# Mutating a nanobody against an Impact N-terminal domain-containing protein

The target was an Impact N-terminal domain-containing protein from Bacillota: MNYKTIKNDGIFEEEIKKSRFICQLKRVDTEEEGRQFIAQIKKEHYKATHSCSAMIIGEHAEIKRSSDDGEPSGTAGVPMLTVLEKQGLTNVVAVVTRYFGGIKLGAGGLIRAYSGSVANALKENWSS

The starting nanobody, numbered sequentially along its chain, was: QVQLVESGGGLVQAGGSLRLSCAASGFTVETNAMRWYRQAPGKEREWVAAILATGGRTYYADSVKGRFTISRDNAKNTVYLQMNSLKPEDTAVYYCNVRKTSDYGPSTSYWGQGTQVTVSA

All structures and binding effects here were computed, not measured.

## Trial 1

The binder received leucine in place of Ala53, serine in place of Arg99 and threonine in place of Ser107. On the target, Ala53 had bonded through backbone to Glu13, Arg99 had contacted Phe12 and Asn120 and formed a salt bridge with Glu124, and Ser107 had touched Phe12 and Asn120.

The variant was a comparable predicted hit to the parent sequence, which was retained. Ser99 traded the salt bridge for a hydrogen bond, while Leu53 reached the target's Arg20 and Thr107 hydrogen-bonded to its Asn120. Gains and losses may have cancelled.

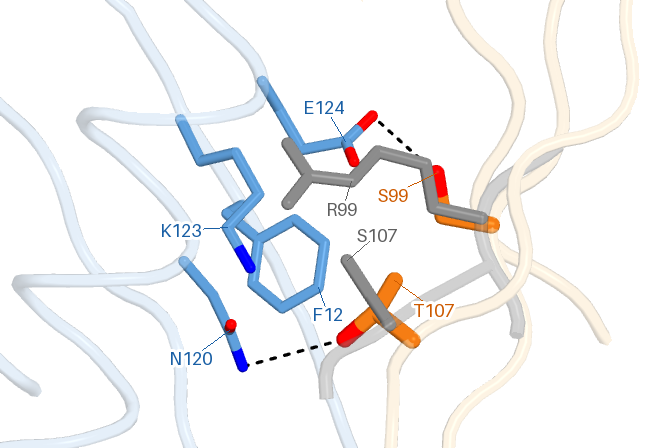
Threonine in place of Ser107 and serine in place of Arg99 near Phe12, Asn120 and Glu124, with old side chains gray, new ones orange and target residues blue. Each close-up shows one of several predicted models, with close polar atoms joined by dashes; the description keeps to bonds found in a majority of the models.

## Trial 2

Tryptophan went in place of CDR2's Arg57, which had rested against the target's His45.

Predicted binding improved, and this became the parent sequence. Trp57 lay against both Glu44 and His45 of the target, so its broad ring probably covered this patch better than a flexible arginine.

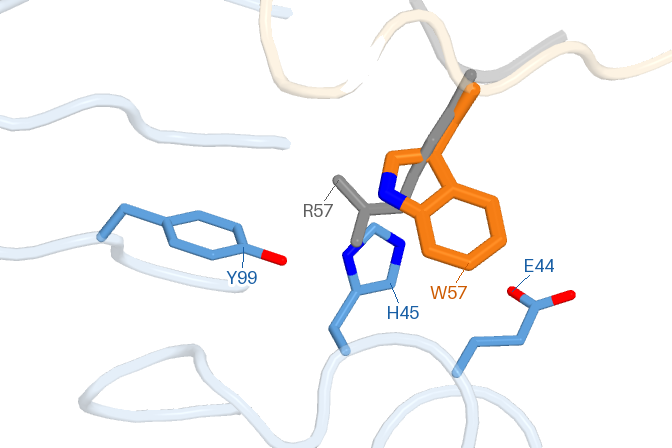
Tryptophan in place of Arg57, with target Glu44, His45 and Tyr99.

## Trial 3

Serine went in place of CDR3's Thr101, a hydrogen-bond partner of the target's Glu14.

The modelled association seemed to hold, and the parent sequence stayed. Serine kept the bond, suggesting that threonine's methyl group added little.

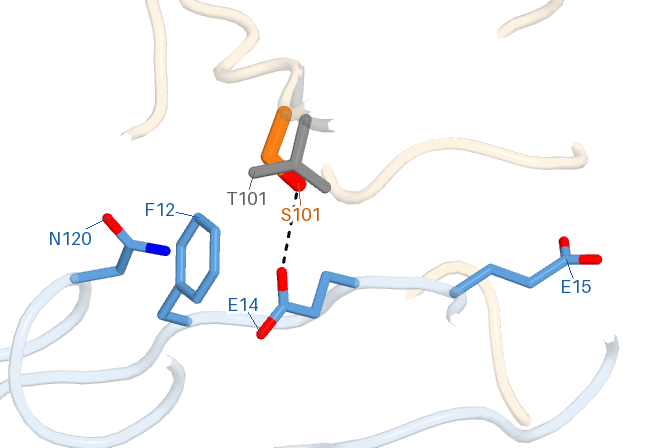
Serine in place of Thr101, with target Phe12 and Glu14.

## Trial 4

Glutamine went in place of CDR3's Arg99, which in the current model touched the target's Phe12 and hydrogen-bonded to its Asn120 backbone.

The result was a stronger predicted hit and became the parent sequence. Gln99 kept both contacts, and framework Trp47 gained contact with the target's Asn8. A shorter, neutral side chain may have done the same job with less charge to bury.

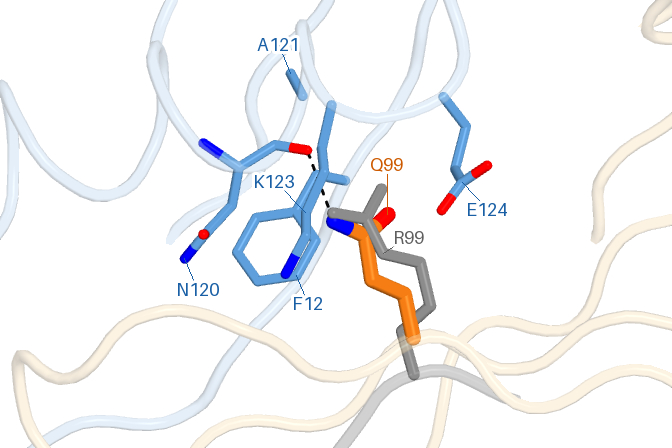
Glutamine in place of Arg99, with target Phe12, Asn120 and Glu124.

## Trial 5

Phenylalanine went in place of CDR2's Leu52, which had nestled against the target's strand residues Ile11, Glu13 and Ile22.

Predicted binding worsened sharply, and the mutation was dropped. Phe52 kept those neighbours and added the target's Gln24. The contacts did not explain the loss, though the rigid ring may have fitted poorly.

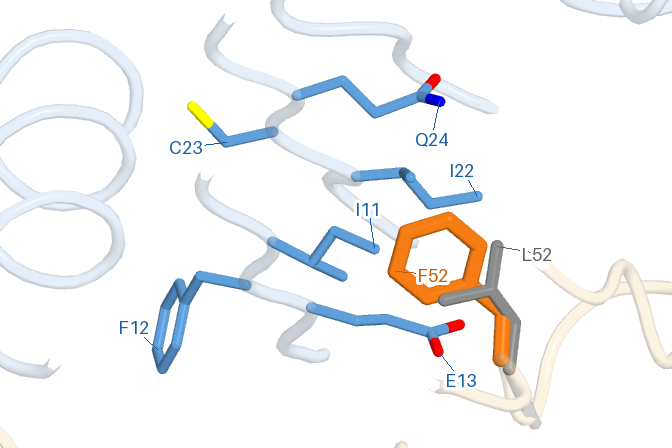
Phenylalanine in place of Leu52, with target Ile11, Glu13, Ile22 and Gln24.

## Trial 6

This trial combined valine in place of Thr54, leucine in place of Trp57 and serine in place of Pro106. On the target, Thr54 had hydrogen-bonded to Glu13 and Arg20, Trp57 had covered Glu44 and His45, and Pro106 had grazed Asn120.

The modelled association seemed to deteriorate greatly, so the parent sequence stayed. Val54, lacking a hydroxyl, lost both side-chain hydrogen bonds, and Leu57 only brushed the target's His45. Either loss could have mattered, while Ser106 remained peripheral.

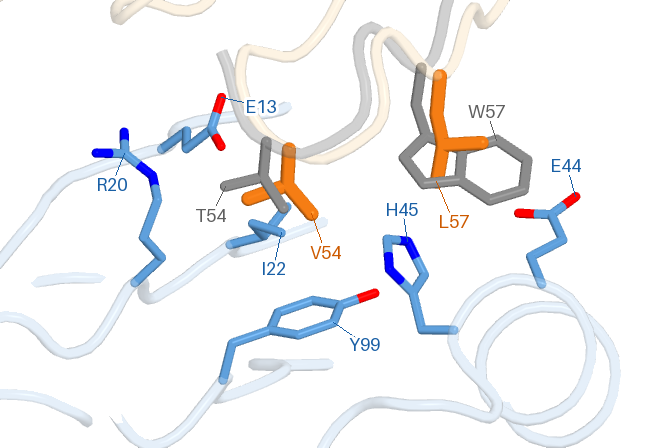
Valine in place of Thr54 and leucine in place of Trp57, with target Glu13, Arg20 and His45.

## Trial 7

Glutamine went in place of CDR3's Pro106, which had made only glancing contact with the target's Asn120.

The variant was a comparable predicted hit and was not adopted. Gln106 was just as marginal, which probably explained the tolerance.

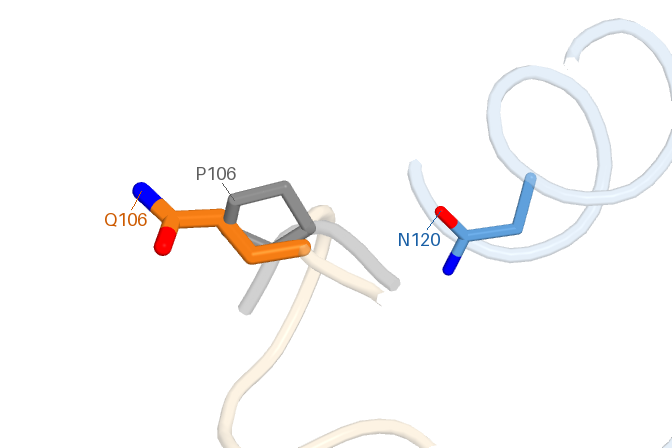
Glutamine in place of Pro106, with target Asn120.

## Trial 8

The binder received serine in place of CDR1's Thr31, serine in place of Thr101 and glutamine in place of Pro106. On the target, Thr31 had bonded through backbone to Arg20, Thr101 had rested on Phe12 and Glu14, and Pro106 had skimmed Asn120.

Predicted binding improved, and all three mutations entered the parent sequence. Ser31 kept its bond, Ser101 hydrogen-bonded to the target's Glu14, and Gln106 brushed its Asn120 and Lys123. The latter two mutations had been neutral singly, but Ser31 was never tested alone, so the gain could not be assigned.

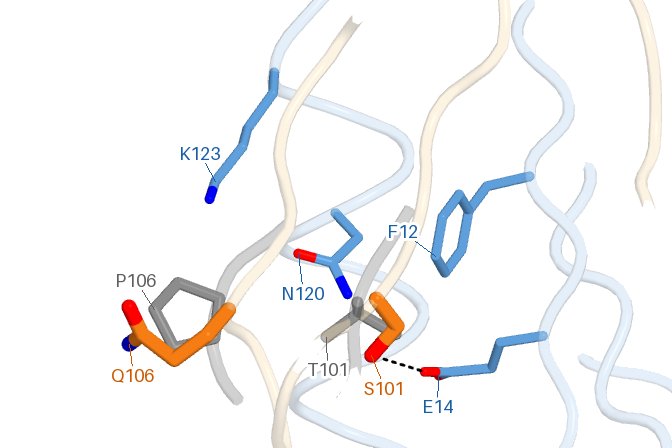
Serine in place of Thr101 and glutamine in place of Pro106, with target Glu14, Asn120 and Lys123.

## Trial 9

Tyrosine went in place of the binder's Gln99, which had touched the target's Phe12 and bonded to its Asn120 backbone.

The modelled association seemed to deteriorate badly, and the mutation was discarded. Tyr99 pressed against the target's Phe12, Asn120 and Glu124 without that bond, and binder Trp47 left target Asn8. The bulky ring may have displaced the binder.

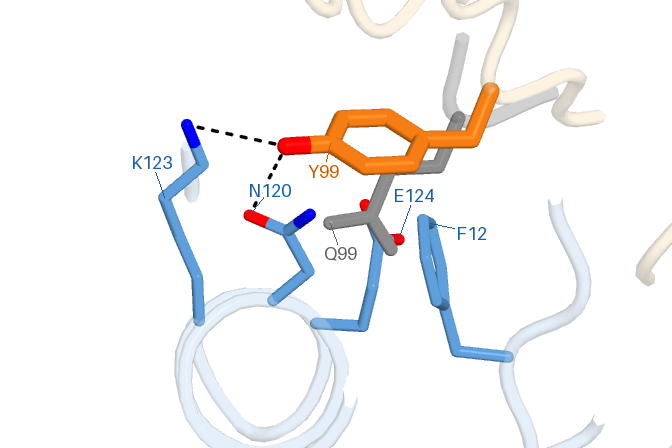
Tyrosine in place of Gln99, with target Phe12, Asn120 and Glu124.

## Trial 10

Arginine went in place of CDR3's Ser107, which had hydrogen-bonded to the target's helix at Asn120 and, through backbone, Lys123.

The variant was a much weaker predicted hit and was set aside. Arg107 formed a salt bridge with the target's Glu14, but both helix bonds vanished, as did that of the binder's Gln99. The new charge pair apparently could not compensate.

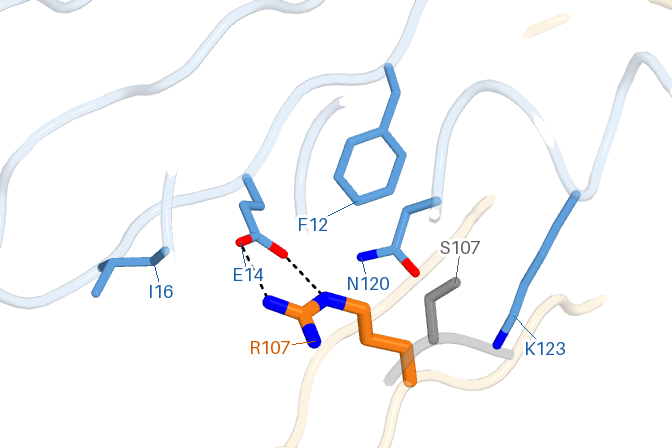
Arginine in place of Ser107, with target Glu14, Asn120 and Lys123.

## Trial 11

This trial combined leucine in place of Ala53, isoleucine in place of Thr54 and threonine in place of Ser107. Ala53 and Thr54 had bonded to the target's Glu13, Thr54 also to its Arg20, and Ser107 to its helix.

Predicted binding worsened greatly, leaving the parent sequence unchanged. Backbone bonds to the target's Glu13 survived, but Ile54 and Thr107 otherwise only packed against the target. Since Leu53 and Thr107 had been tolerated in trial 1, Ile54 was the likeliest cause, though unproven.

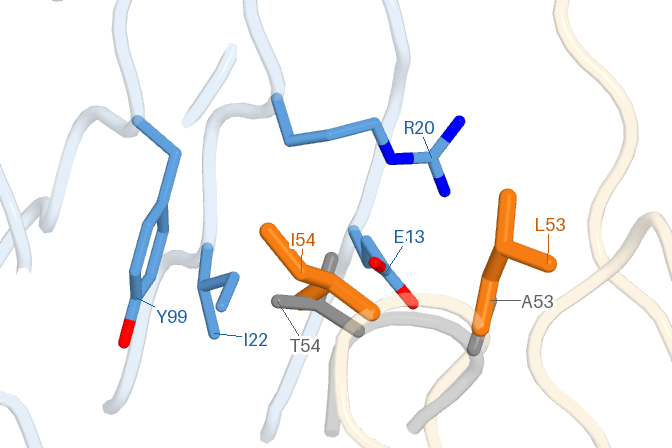
Isoleucine in place of Thr54 and leucine in place of Ala53, with target Glu13 and Arg20.

## Trial 12

The binder received lysine in place of Thr54, arginine in place of CDR2's Tyr59 and arginine in place of Ser101. On the target, Thr54 had bonded to Glu13 and Arg20, Ser101 to Glu14, and Tyr59 to Glu44 and His45 while lying against Ile11 and Gln24.

The modelled association seemed to deteriorate steeply, and none was kept. Arg59 and Arg101 formed salt bridges with the target's Asp9 and Glu14, respectively, but the side-chain bonds of Thr54 and Tyr59 were gone. Those short-range polar matches probably mattered more than added charge.

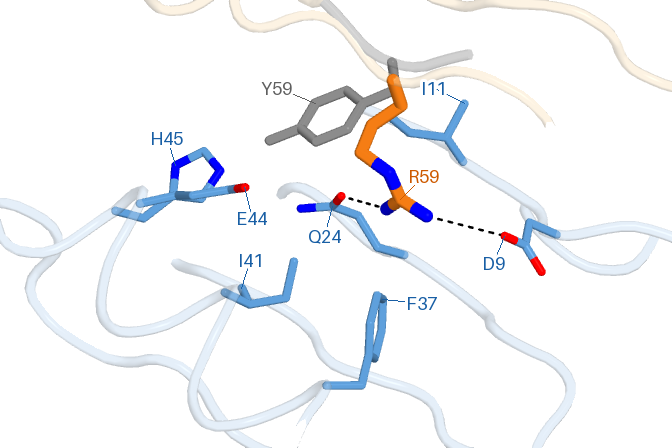
Arginine in place of Tyr59, with target Asp9, Gln24, Glu44 and His45.

## Trial 13

Proline went in place of the binder's Ser107, the hydrogen-bond partner of the target's Asn120 and Lys123.

This was a weaker predicted hit, so the parent sequence stayed. Pro107 rested against the target's Phe12 and Asn120. With neither a hydroxyl nor a backbone NH, it lost both bonds, plausibly causing the decline.

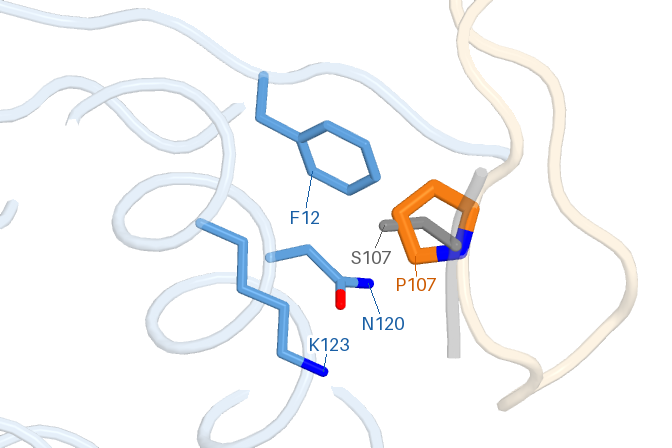
Proline in place of Ser107, with target Phe12, Asn120 and Lys123.

## Trial 14

Isoleucine went in place of the binder's Ser101, which had touched and hydrogen-bonded to the target's Glu14.

Predicted binding worsened severely, and the mutation was dropped. Ile101 lay against the target's Phe12 and Glu14 without the bond. A large nonpolar group may have crowded the carboxylate or shielded it from water.

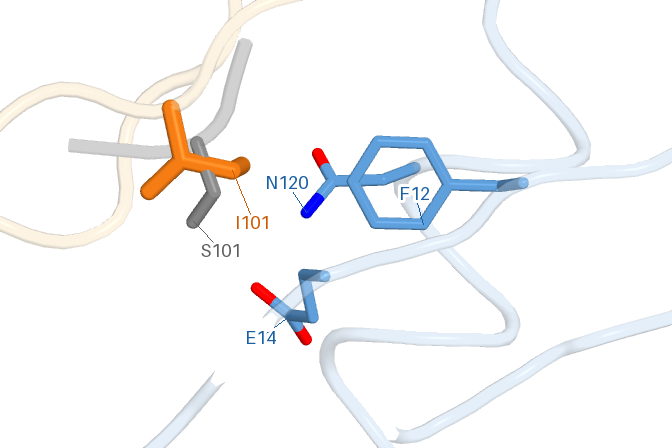
Isoleucine in place of Ser101, with target Phe12 and Glu14.

## Trial 15

This trial combined tyrosine in place of Ser31, serine in place of Tyr104 and tyrosine in place of Ser109. On the target, Ser31 had bonded to Arg20, Ser109 to Glu124, and CDR3's Tyr104 had packed against Ile16, Arg112 and Ala113.

The modelled association seemed to deteriorate, and the parent sequence stayed. Tyr31 merely grazed the target's Arg20, Tyr109 shifted to its Lys123, and Ser104 made no lasting contact. Losing the aromatic packing was a plausible cause, but was not isolated.

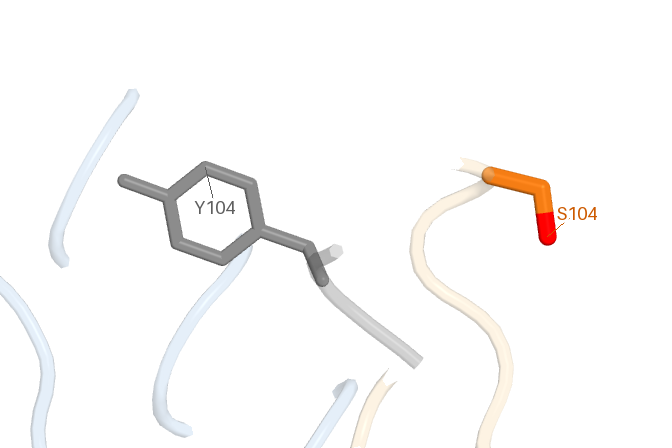
Serine in place of Tyr104, with the old binder overlaid on the new pose and no target residue near enough to draw.

## Trial 16

Phenylalanine was tried again in place of Leu52, which in this parent sequence still touched the target's Ile11, Glu13 and Ile22.

The variant was a weaker predicted hit and was discarded. Phe52 again reached the target's Gln24, while binder Tyr59 lost contact with target Ile11, hinting at crowding.

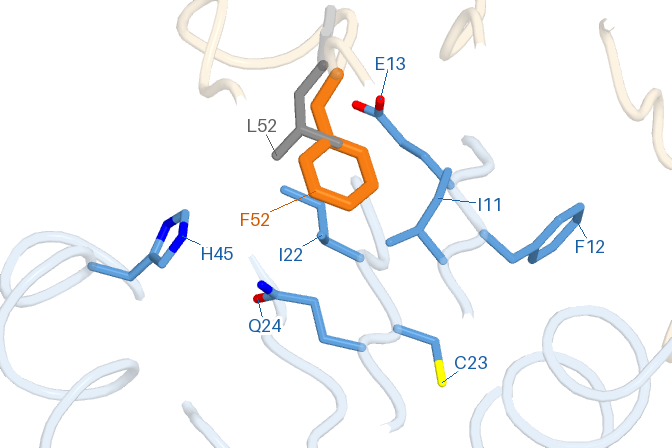
Phenylalanine in place of Leu52, with target Ile11, Ile22 and Gln24.

## Trial 17

Alanine went in place of the binder's Ser101, which had hydrogen-bonded to the target's Glu14.

Predicted binding held, and the parent sequence was retained. Ala101 still touched that glutamate without bonding, suggesting that small size mattered more here than the hydroxyl.

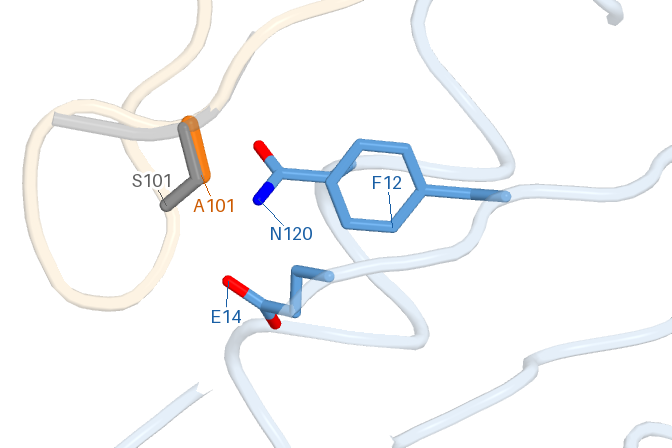
Alanine in place of Ser101, with target Phe12 and Glu14.

## The final design

The best design came from trial 8 and carried Ser31, Trp57, Gln99, Ser101 and Gln106. It was predicted to bind far better than the start, with a confidently modelled interface.

Its sequence was: QVQLVESGGGLVQAGGSLRLSCAASGFTVESNAMRWYRQAPGKEREWVAAILATGGWTYYADSVKGRFTISRDNAKNTVYLQMNSLKPEDTAVYYCNVQKSSDYGQSTSYWGQGTQVTVSA

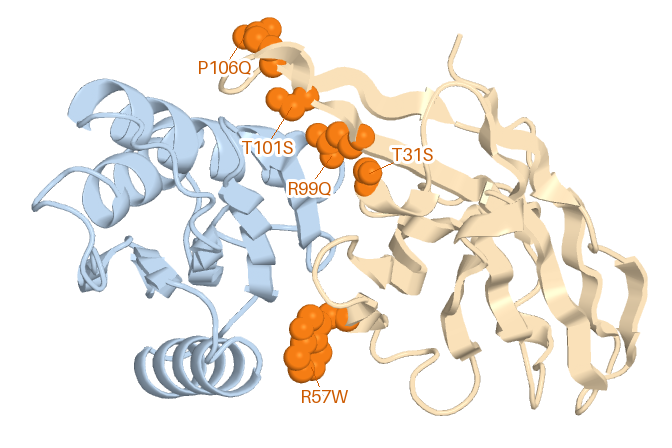
The final complex, with the target pale blue, the binder pale orange and side chains differing from the start as orange spheres.

## What this target wants

In CDR2, the predictions favored Leu52 against the target's Ile11 and Ile22, and a broad Trp57 ring over its Glu44 and His45. They also appeared to favor Thr54's hydroxyl between the target's Glu13 and Arg20, and Tyr59 bonding to its Glu44 and His45, though these two were only changed alongside other mutations.

In CDR3, they favored neutral, polar Gln99 and Ser107 beside the target's Asn120, a small residue at 101 facing its Glu14 and, less certainly, aromatic Tyr104 against its Ile16, Arg112 and Ala113. Binder position 106 was tolerant.

The predictions disfavored larger rings at binder positions 52 and 99, isoleucine at 101, and arginine or proline at 107. Overall, they favored closely fitting side chains and preserved hydrogen bonds over extra bulk or new salt bridges.